Side-chain edits in a minibinder against a phage protein

The target was a phage protein, or possibly one domain of it: MTDFDEEELRIQNERKKNDLEQREKDDIKFVMDSEQGRRVVWGLLERGQVFGTCFNVDPNITAFNEGQRNLALVLFQRVMTHCPDQYLKMAAEASEQE

The starting minibinder was: ELELFRKFFNRITKNMKKDIKDVKKEIKKMEESGDDDSEELKELKEIYIRAKEKYNKMKEFLEKRLKEFEKKQ

Predicted structure:
Amino acid sequence: MTDFDEEELRIQNERKKNDLEQREKDDIKFVMDSEQGRRVVWGLLERGQVFGTCFNVDPNITAFNEGQRNLALVLFQRVMTHCPDQYLKMAAEASEQE
Amino acid sequence: ELELFRKFFNRITKNMKKDIKDVKKEIKKMEESGDDDSEELKELKEIYIRAKEKYNKMKEFLEKRLKEFEKKQ
């Protein structure tokens, strides 16, 4: 492996990283562009207790609830990074459903 | 829009802080009752540390998002 080969590998890895980041952005935008997609995302955020609490006196239950919330927070962070306006639309739709 | 983001962000961080407070309170209860070496107490202390770290990281993320939304005004 020469120095030129190492530099080419760095460039290829950077392109792959950028392509994956763009696909993640495009995918979450696709999901958030429909009312059905927004309802699915909102349900997952609620199920994960993003807007609630995790505490239980039993530490095993608290840890389980934290795990569910952490997964839902990954989804929440992706939505807020790429689709903040659609998050607000989703939240407004959810409040209309009471 | 900015006020709605603040409302949602504050609810998330408020509830994460409440969890941390409740875990700390339970730790104190167990220590006051003499259960200083139980496996349950050790698990609560690990949860406390983990929850504080997660809260700090989420607070930083949310503050960054809020600043970016303010710039788009």

No experiment stood behind these structures or outcomes; all were computed predictions.

1. Under Glu1Tyr + Ile12Lys + Glu40Asp, the interface was predicted to become far weaker than in the starting design. The mutant could not be placed reliably on the target. Binder Ile12, in the first helix, had rested against target Val50, Phe51 and Phe76, and a charged lysine plausibly suited that oily patch poorly. But binder Glu1 had touched target Leu88, and binder Glu40 target Pro59, so the cause remained open.

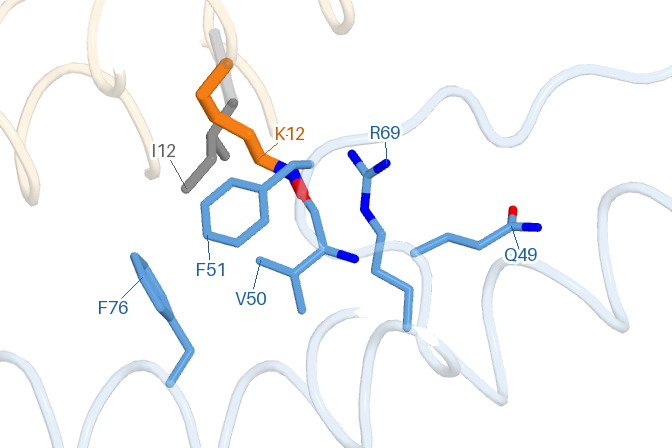
Ile12Lys near target Val50, Phe51 and Phe76, with the old side chain gray, the new one orange and target residues blue. Each close-up shows one of several predicted models, with close polar atoms joined by dashes; a bond that most other predictions lack is treated as absent in the text.

2. After Phe9Ala + Arg11Leu + Arg50Gly, the binder was predicted to bind far more loosely. In its first helix, Ala9 no longer reached target Phe76 and Met80, while Leu11 still touched target Phe51 but could not hydrogen-bond to its backbone as arginine had. In its second helix, Gly50 gave up the salt bridge to target Glu66. Any of these losses could have mattered.

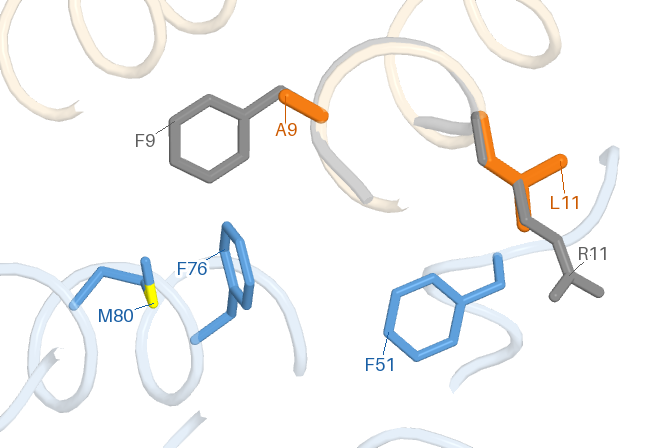
Arg11Leu and Phe9Ala with target Phe51, Phe76 and Met80.

3. Variant Leu4Ile + Asp19Glu + Glu26Leu behaved in the prediction as a badly compromised binder. Binder Asp19, in the first helix, had hydrogen-bonded to the backbone of target Cys54 and Phe55 and paired with target Arg69. The longer glutamate lost the Phe55 bond and came near the like charge of target Glu66, a possible cost. Binder residue 4 also shifted from target Leu88 to Ala92, while residue 26 kept its partners, target Phe55 and Val57.

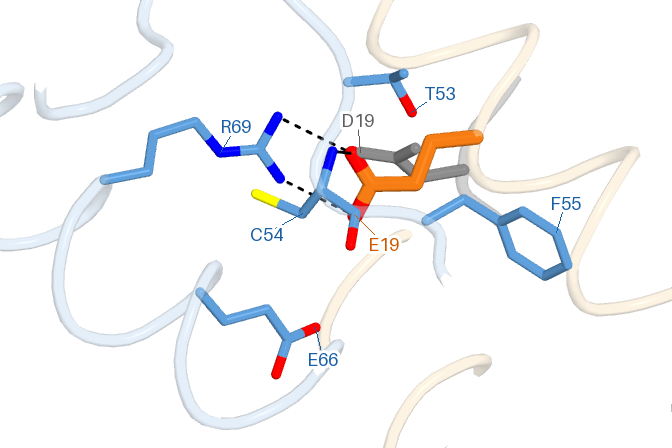
Asp19Glu among target Cys54, Phe55, Glu66 and Arg69.

4. Under Phe5Met + Asp19Val + Phe61Asn, the predicted interface became far weaker, and no trustworthy complex emerged. Valine could supply neither the hydrogen bonds nor the charge of binder Asp19. The binder also lost the rings of Phe5, which had covered target Met80, Pro84 and Leu88, and Phe61, which had lain against target Gln77 and Met80. Their separate costs were unknown.

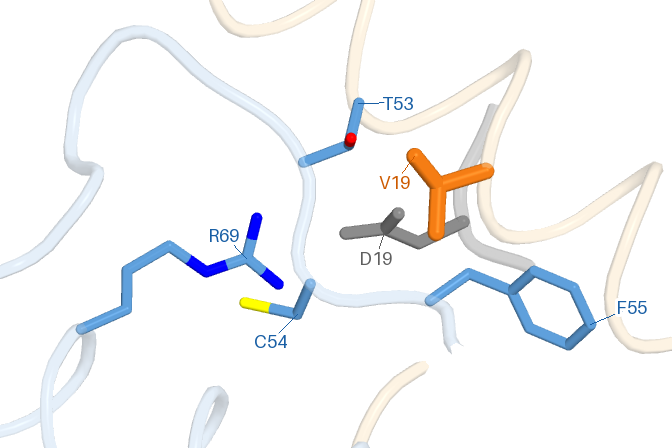
Asp19Val, laid onto the earlier design's pose, beside target Cys54, Phe55 and Arg69.

5. After Leu44Ala + Met58His + Arg65Gln, all in the second helix, the binder was expected to bind about as before. Binder Ala44 still touched target Pro59. Binder His58 stayed against target Leu73 and traded Gln77 for a hydrogen bond to Asn70, while binder Gln65 exchanged packing against target Met80 for hydrogen bonds to Thr81 and the Gln77 backbone. These gains may have offset losses, including binder Arg11's backbone bond. The edits were not kept.

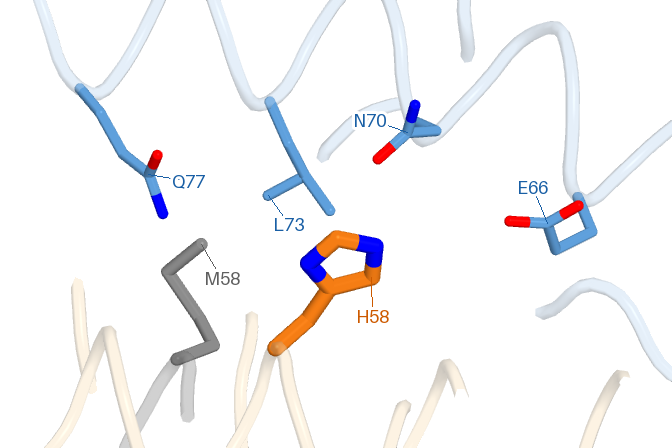
Met58His near target Asn70, Leu73 and Gln77.

6. Variant Phe5Leu + Ile12Met + Phe61His was predicted to behave as a compromised binder. Binder Leu5 swapped target Pro84 for Tyr87, and binder Met12 added target Leu73 to its hydrophobic neighbors. Binder His61 kept target Gln77 but lost Met80, perhaps because its smaller, more polar ring suited methionine less well, though no edit was isolated.

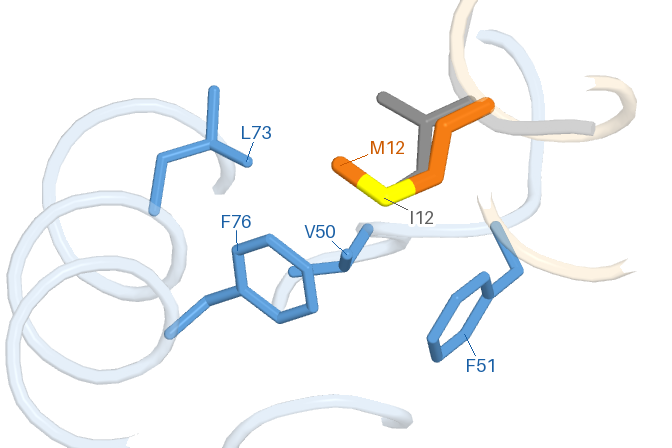
Ile12Met with target Val50, Phe51, Leu73 and Phe76.

7. Under Phe9Tyr, the interface was expected to become far weaker. Binder residue 9 lost its hold on target Phe76 and Met80, and binder Phe5 slipped from target Pro84 and Leu88. Only a hydroxyl had been added, which suggested that this nonpolar spot offered it neither room nor a hydrogen-bonding partner.

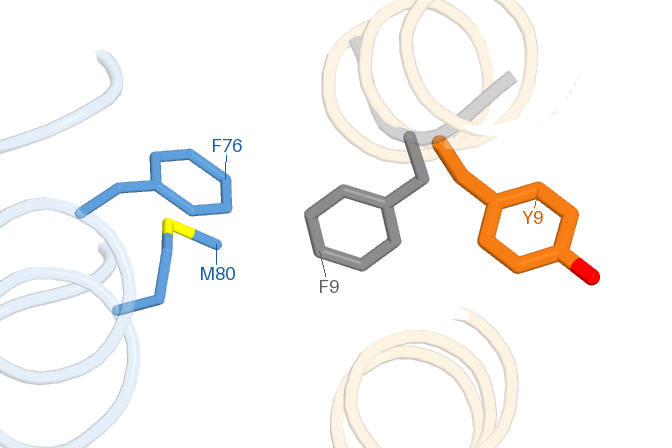
Phe9Tyr beside target Phe76 and Met80.

8. After Asp19Met + Leu44Val + Phe61Leu, the binder was predicted to bind far more loosely, and its position became uncertain. Methionine lacked the carboxylate that had tied binder residue 19 to the target's loop backbone and Arg69. The other edits shrank binder side chains facing target Pro59 and Met80, so the aspartate's loss was only one candidate.

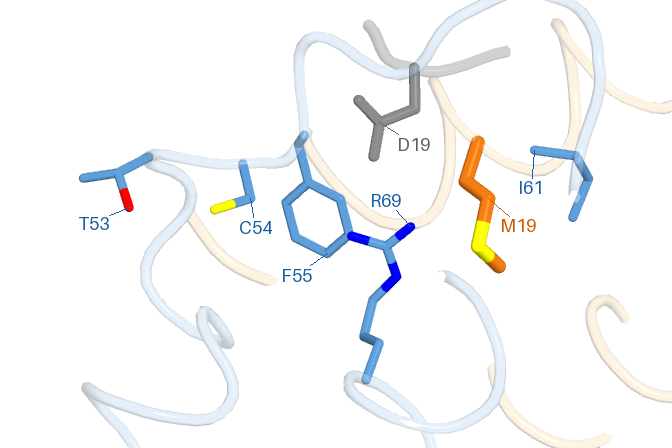
Asp19Met near target Cys54, Phe55 and Arg69.

9. Variant Phe61Glu was modelled as a severely compromised binder, with no dependable placement. This lone edit in the binder's second helix replaced the ring lying against target Gln77 and Met80 with a carboxylate. It probably both removed a broad packing surface and put a charge where burial was costly.

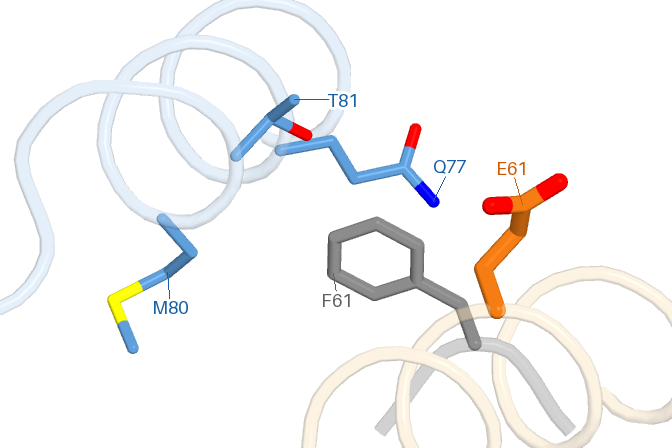
Phe61Glu with target Gln77, Met80 and Thr81.

10. Under Glu1Ser, the predicted interface became stronger. At the binder's tip, Glu1 had touched target Leu88 but sat near the like charge of target Asp85. Serine only grazed Leu88, and binder Phe69 lost target Met80, so relief of repulsion seemed the likeliest explanation. Tyrosine had removed that charge too, but alongside other edits. This mutant became the best design so far, and Ser1 was carried forward.

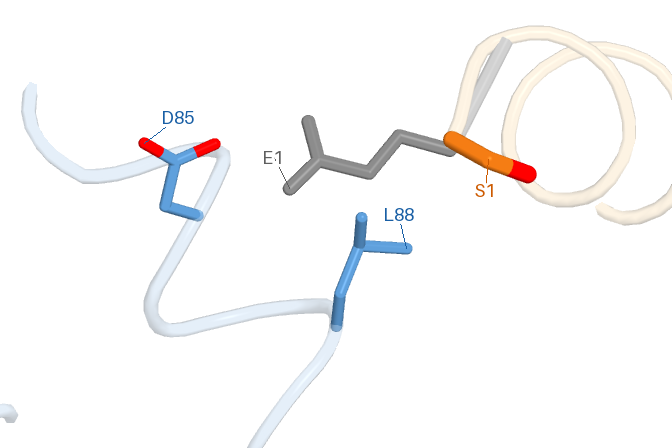
Glu1Ser near target Asp85 and Leu88.

11. After Ile47Leu, the binder was predicted to bind more loosely than the best design so far. In the binder's second helix, leucine kept target Pro59 and Thr62 and added Ala63, while binder Glu43 lost Pro59. The contacts did not clearly explain the decline; isoleucine's branching may simply have fitted better.

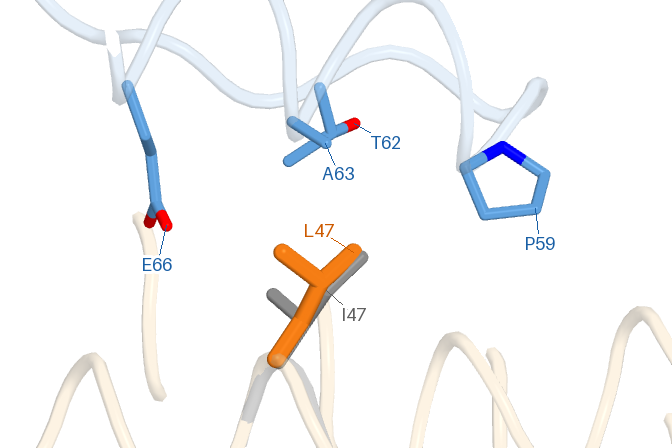
Ile47Leu beside target Pro59, Thr62 and Ala63.

12. Variant Arg65His behaved as a compromised binder in the prediction. Histidine touched target Met80, as arginine had, but binder Phe9 lost target Phe76 and Met80, and binder Phe5 lost target Pro84. The rigid ring may have unsettled this hydrophobic cluster, despite new contacts from binder Leu4 and Met58.

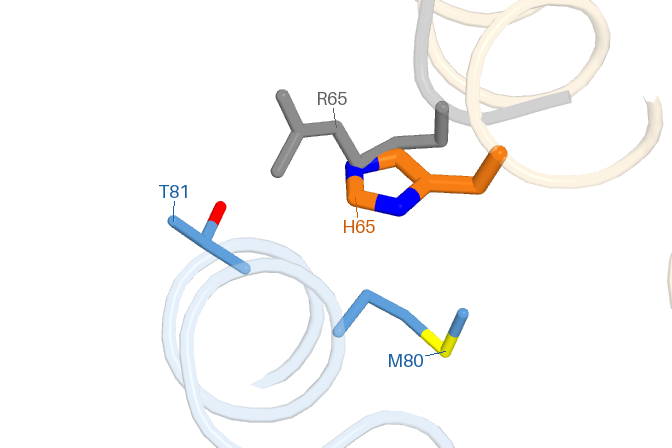
Arg65His with target Met80 and Thr81.

13. Under Glu26Asp, the interface was predicted to become weaker. Binder Glu26, late in the first helix, had reached target Phe55 and Val57; aspartate reached only Phe55. Binder Glu40 and Leu44 also left target Pro59, although other residues gained contacts. The charge was unchanged, so the shorter reach was the probable cause.

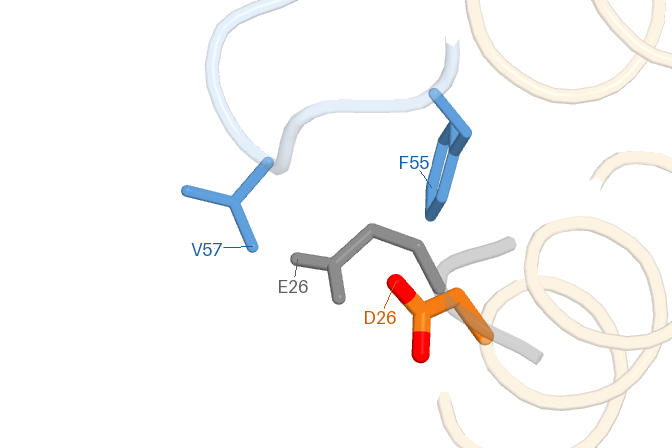
Glu26Asp near target Phe55 and Val57.

14. After Phe61Val, the binder was expected to bind far more loosely and could not be positioned with confidence. Valine was uncharged and hydrophobic, so greasiness alone was apparently not enough. Taken with the glutamate mutant, this suggested that the binder needed a large, flat side chain across target Gln77 and Met80.

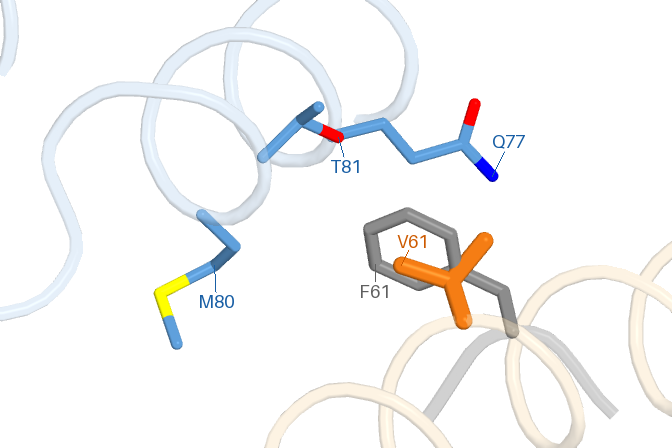
Phe61Val with target Gln77, Met80 and Thr81.

15. Variant Glu43Gln + Met58Phe + Phe61Leu was computed to be a badly compromised binder. Binder Gln43 gained a hydrogen bond to target Asn60, and binder Phe58 traded target Gln77 for Phe76. Binder Leu61, however, lost target Met80. That fitted the earlier results at position 61, though the companion edits could have contributed.

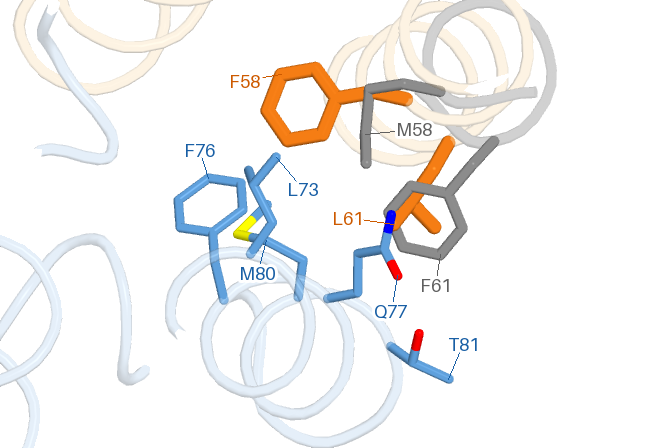
Met58Phe and Phe61Leu facing target Leu73, Phe76, Gln77 and Met80.

16. Under Phe8Met + Asp35Leu + Glu40Lys, the predicted interface became stronger. Binder Phe8 had touched target Phe51, Tyr87, Leu88 and Ala91; the flexible methionine kept Tyr87 and turned to Phe76 and Met80, while binder Phe9 left Phe76. Binder Leu35, in a loop, made no lasting target contact, and Lys40 touched target Pro59 as glutamate had. Binder Lys54 gained a hydrogen bond to target Asn70. Repacking may have helped, but no edit could be credited alone. All three were carried forward in the best design so far.

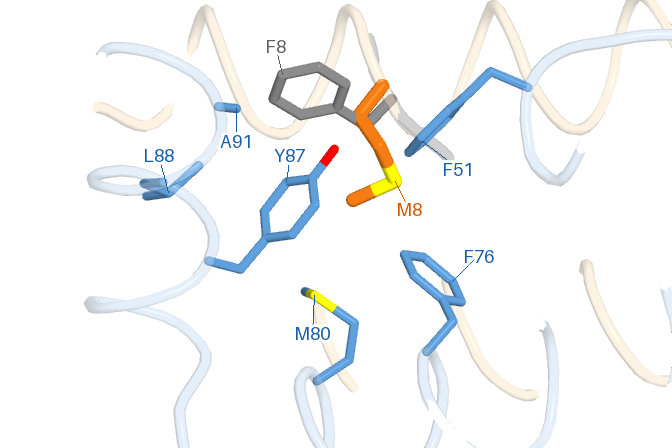
Phe8Met among target Phe51, Phe76, Met80, Tyr87, Leu88 and Ala91.

17. After Val23Thr, the binder was predicted to bind about as before. Threonine, close to valine in shape, kept the first helix's contact with target Phe55, and binder Lys40 gained a hydrogen bond to the backbone of target Val57. The position apparently tolerated a hydroxyl without profiting from it, and Val23 stayed.

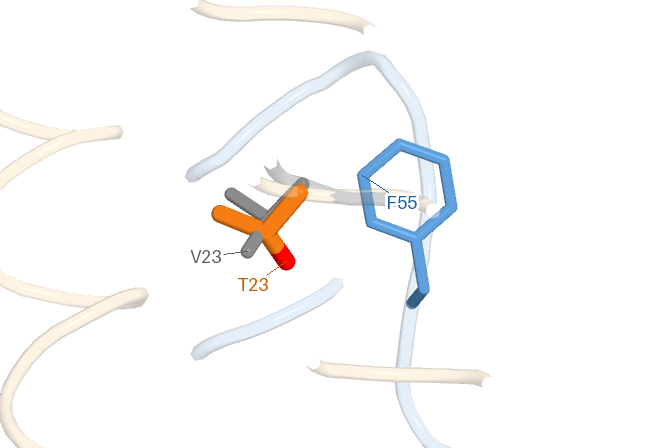
Val23Thr beside target Phe55.

18. Variant Asn15Ile + Val23Arg + Phe61Met was predicted to behave as a severely compromised binder. Binder Ile15 touched target Phe51 but lost asparagine's hydrogen bond to its backbone, and binder Arg11 and Asp19 lost their backbone bonds to target Phe51 and Cys54, respectively. Binder Arg23 paired with target Glu66 but approached the like charge of target Arg69. Binder Met61 still reached target Gln77 and Met80, so the frayed hydrogen bonding offered one explanation, and the missing ring another.

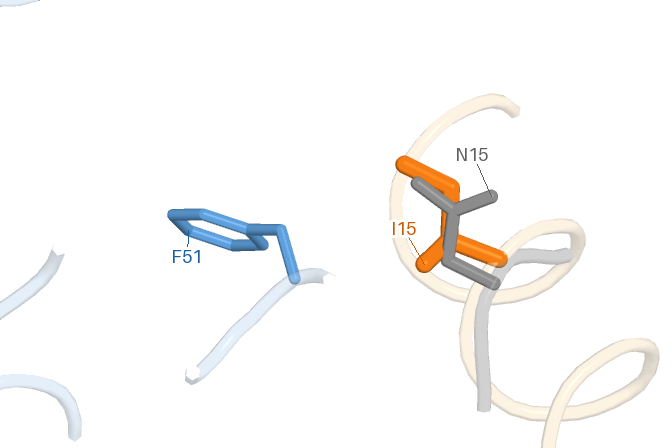
Asn15Ile near target Phe51, with the old binder laid onto the new pose.

19. Under Ile12Leu + Glu26Gln + Arg65Tyr, the interface was expected to become weaker. Each edited binder residue kept its target partners: Phe51 and Phe76 for Leu12, Phe55 and Val57 for Gln26, and Met80 for Tyr65. Elsewhere, binder Lys54 lost its bond to target Asn70, and binder Asp19 its packing against target Phe55. The contacts did not reveal which edit was responsible.

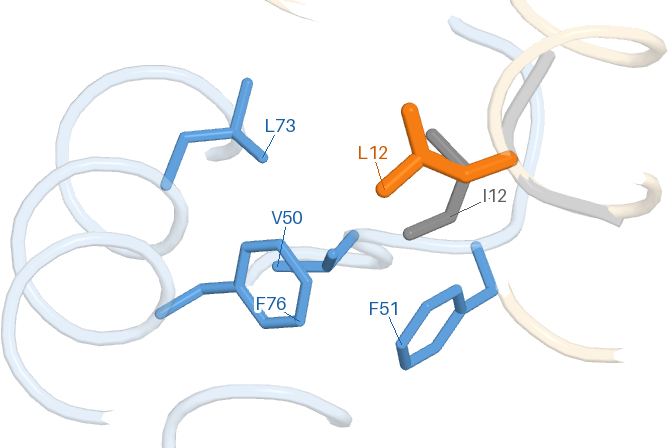
Ile12Leu with target Val50, Phe51, Leu73 and Phe76.

The best design overall was mutant 16, which carried Glu1Ser + Phe8Met + Asp35Leu + Glu40Lys and was predicted, with a confidently modelled interface, to bind better than the start: SLELFRKMFNRITKNMKKDIKDVKKEIKKMEESGLDDSEKLKELKEIYIRAKEKYNKMKEFLEKRLKEFEKKQ

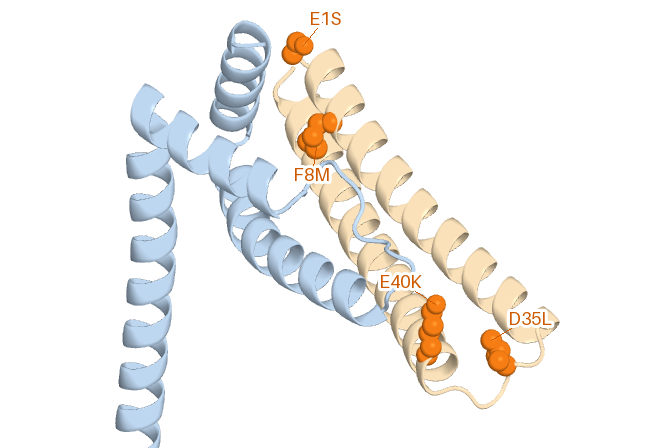
The final complex, with the target pale blue, the binder pale orange and side chains that differ from the start as orange spheres.

Against the target's hydrophobic surface around Phe51, Phe76, Met80 and Leu88, the predictions favored nonpolar binder side chains: Leu4, Phe5, Met8, Ile12 and, most clearly, the aromatic Phe61. Every mutant that replaced Phe61 fared worse. They also favored phenylalanine over tyrosine at binder position 9, although it had no steady target contact in the final model.

Along the target's loop from Phe51 to Phe55, they favored hydrogen bonds to the backbone from binder Arg11, Asn15 and Asp19, with Asp19 also pairing with target Arg69, though these positions were edited only in combination. Binder Arg50 and Lys54 supplied polar partners for target Glu66 and Asn70. Single edits supported isoleucine at binder position 47 against target Pro59, glutamate's reach at 26 toward target Val57, and arginine over histidine at 65, while position 23 accepted valine or threonine.

The things to avoid, by these predictions, were an acidic side chain near target Asp85, added charges or hydroxyls in the hydrophobic cluster, a smaller side chain at binder position 61, and trading the loop's hydrogen bonds for nonpolar contact.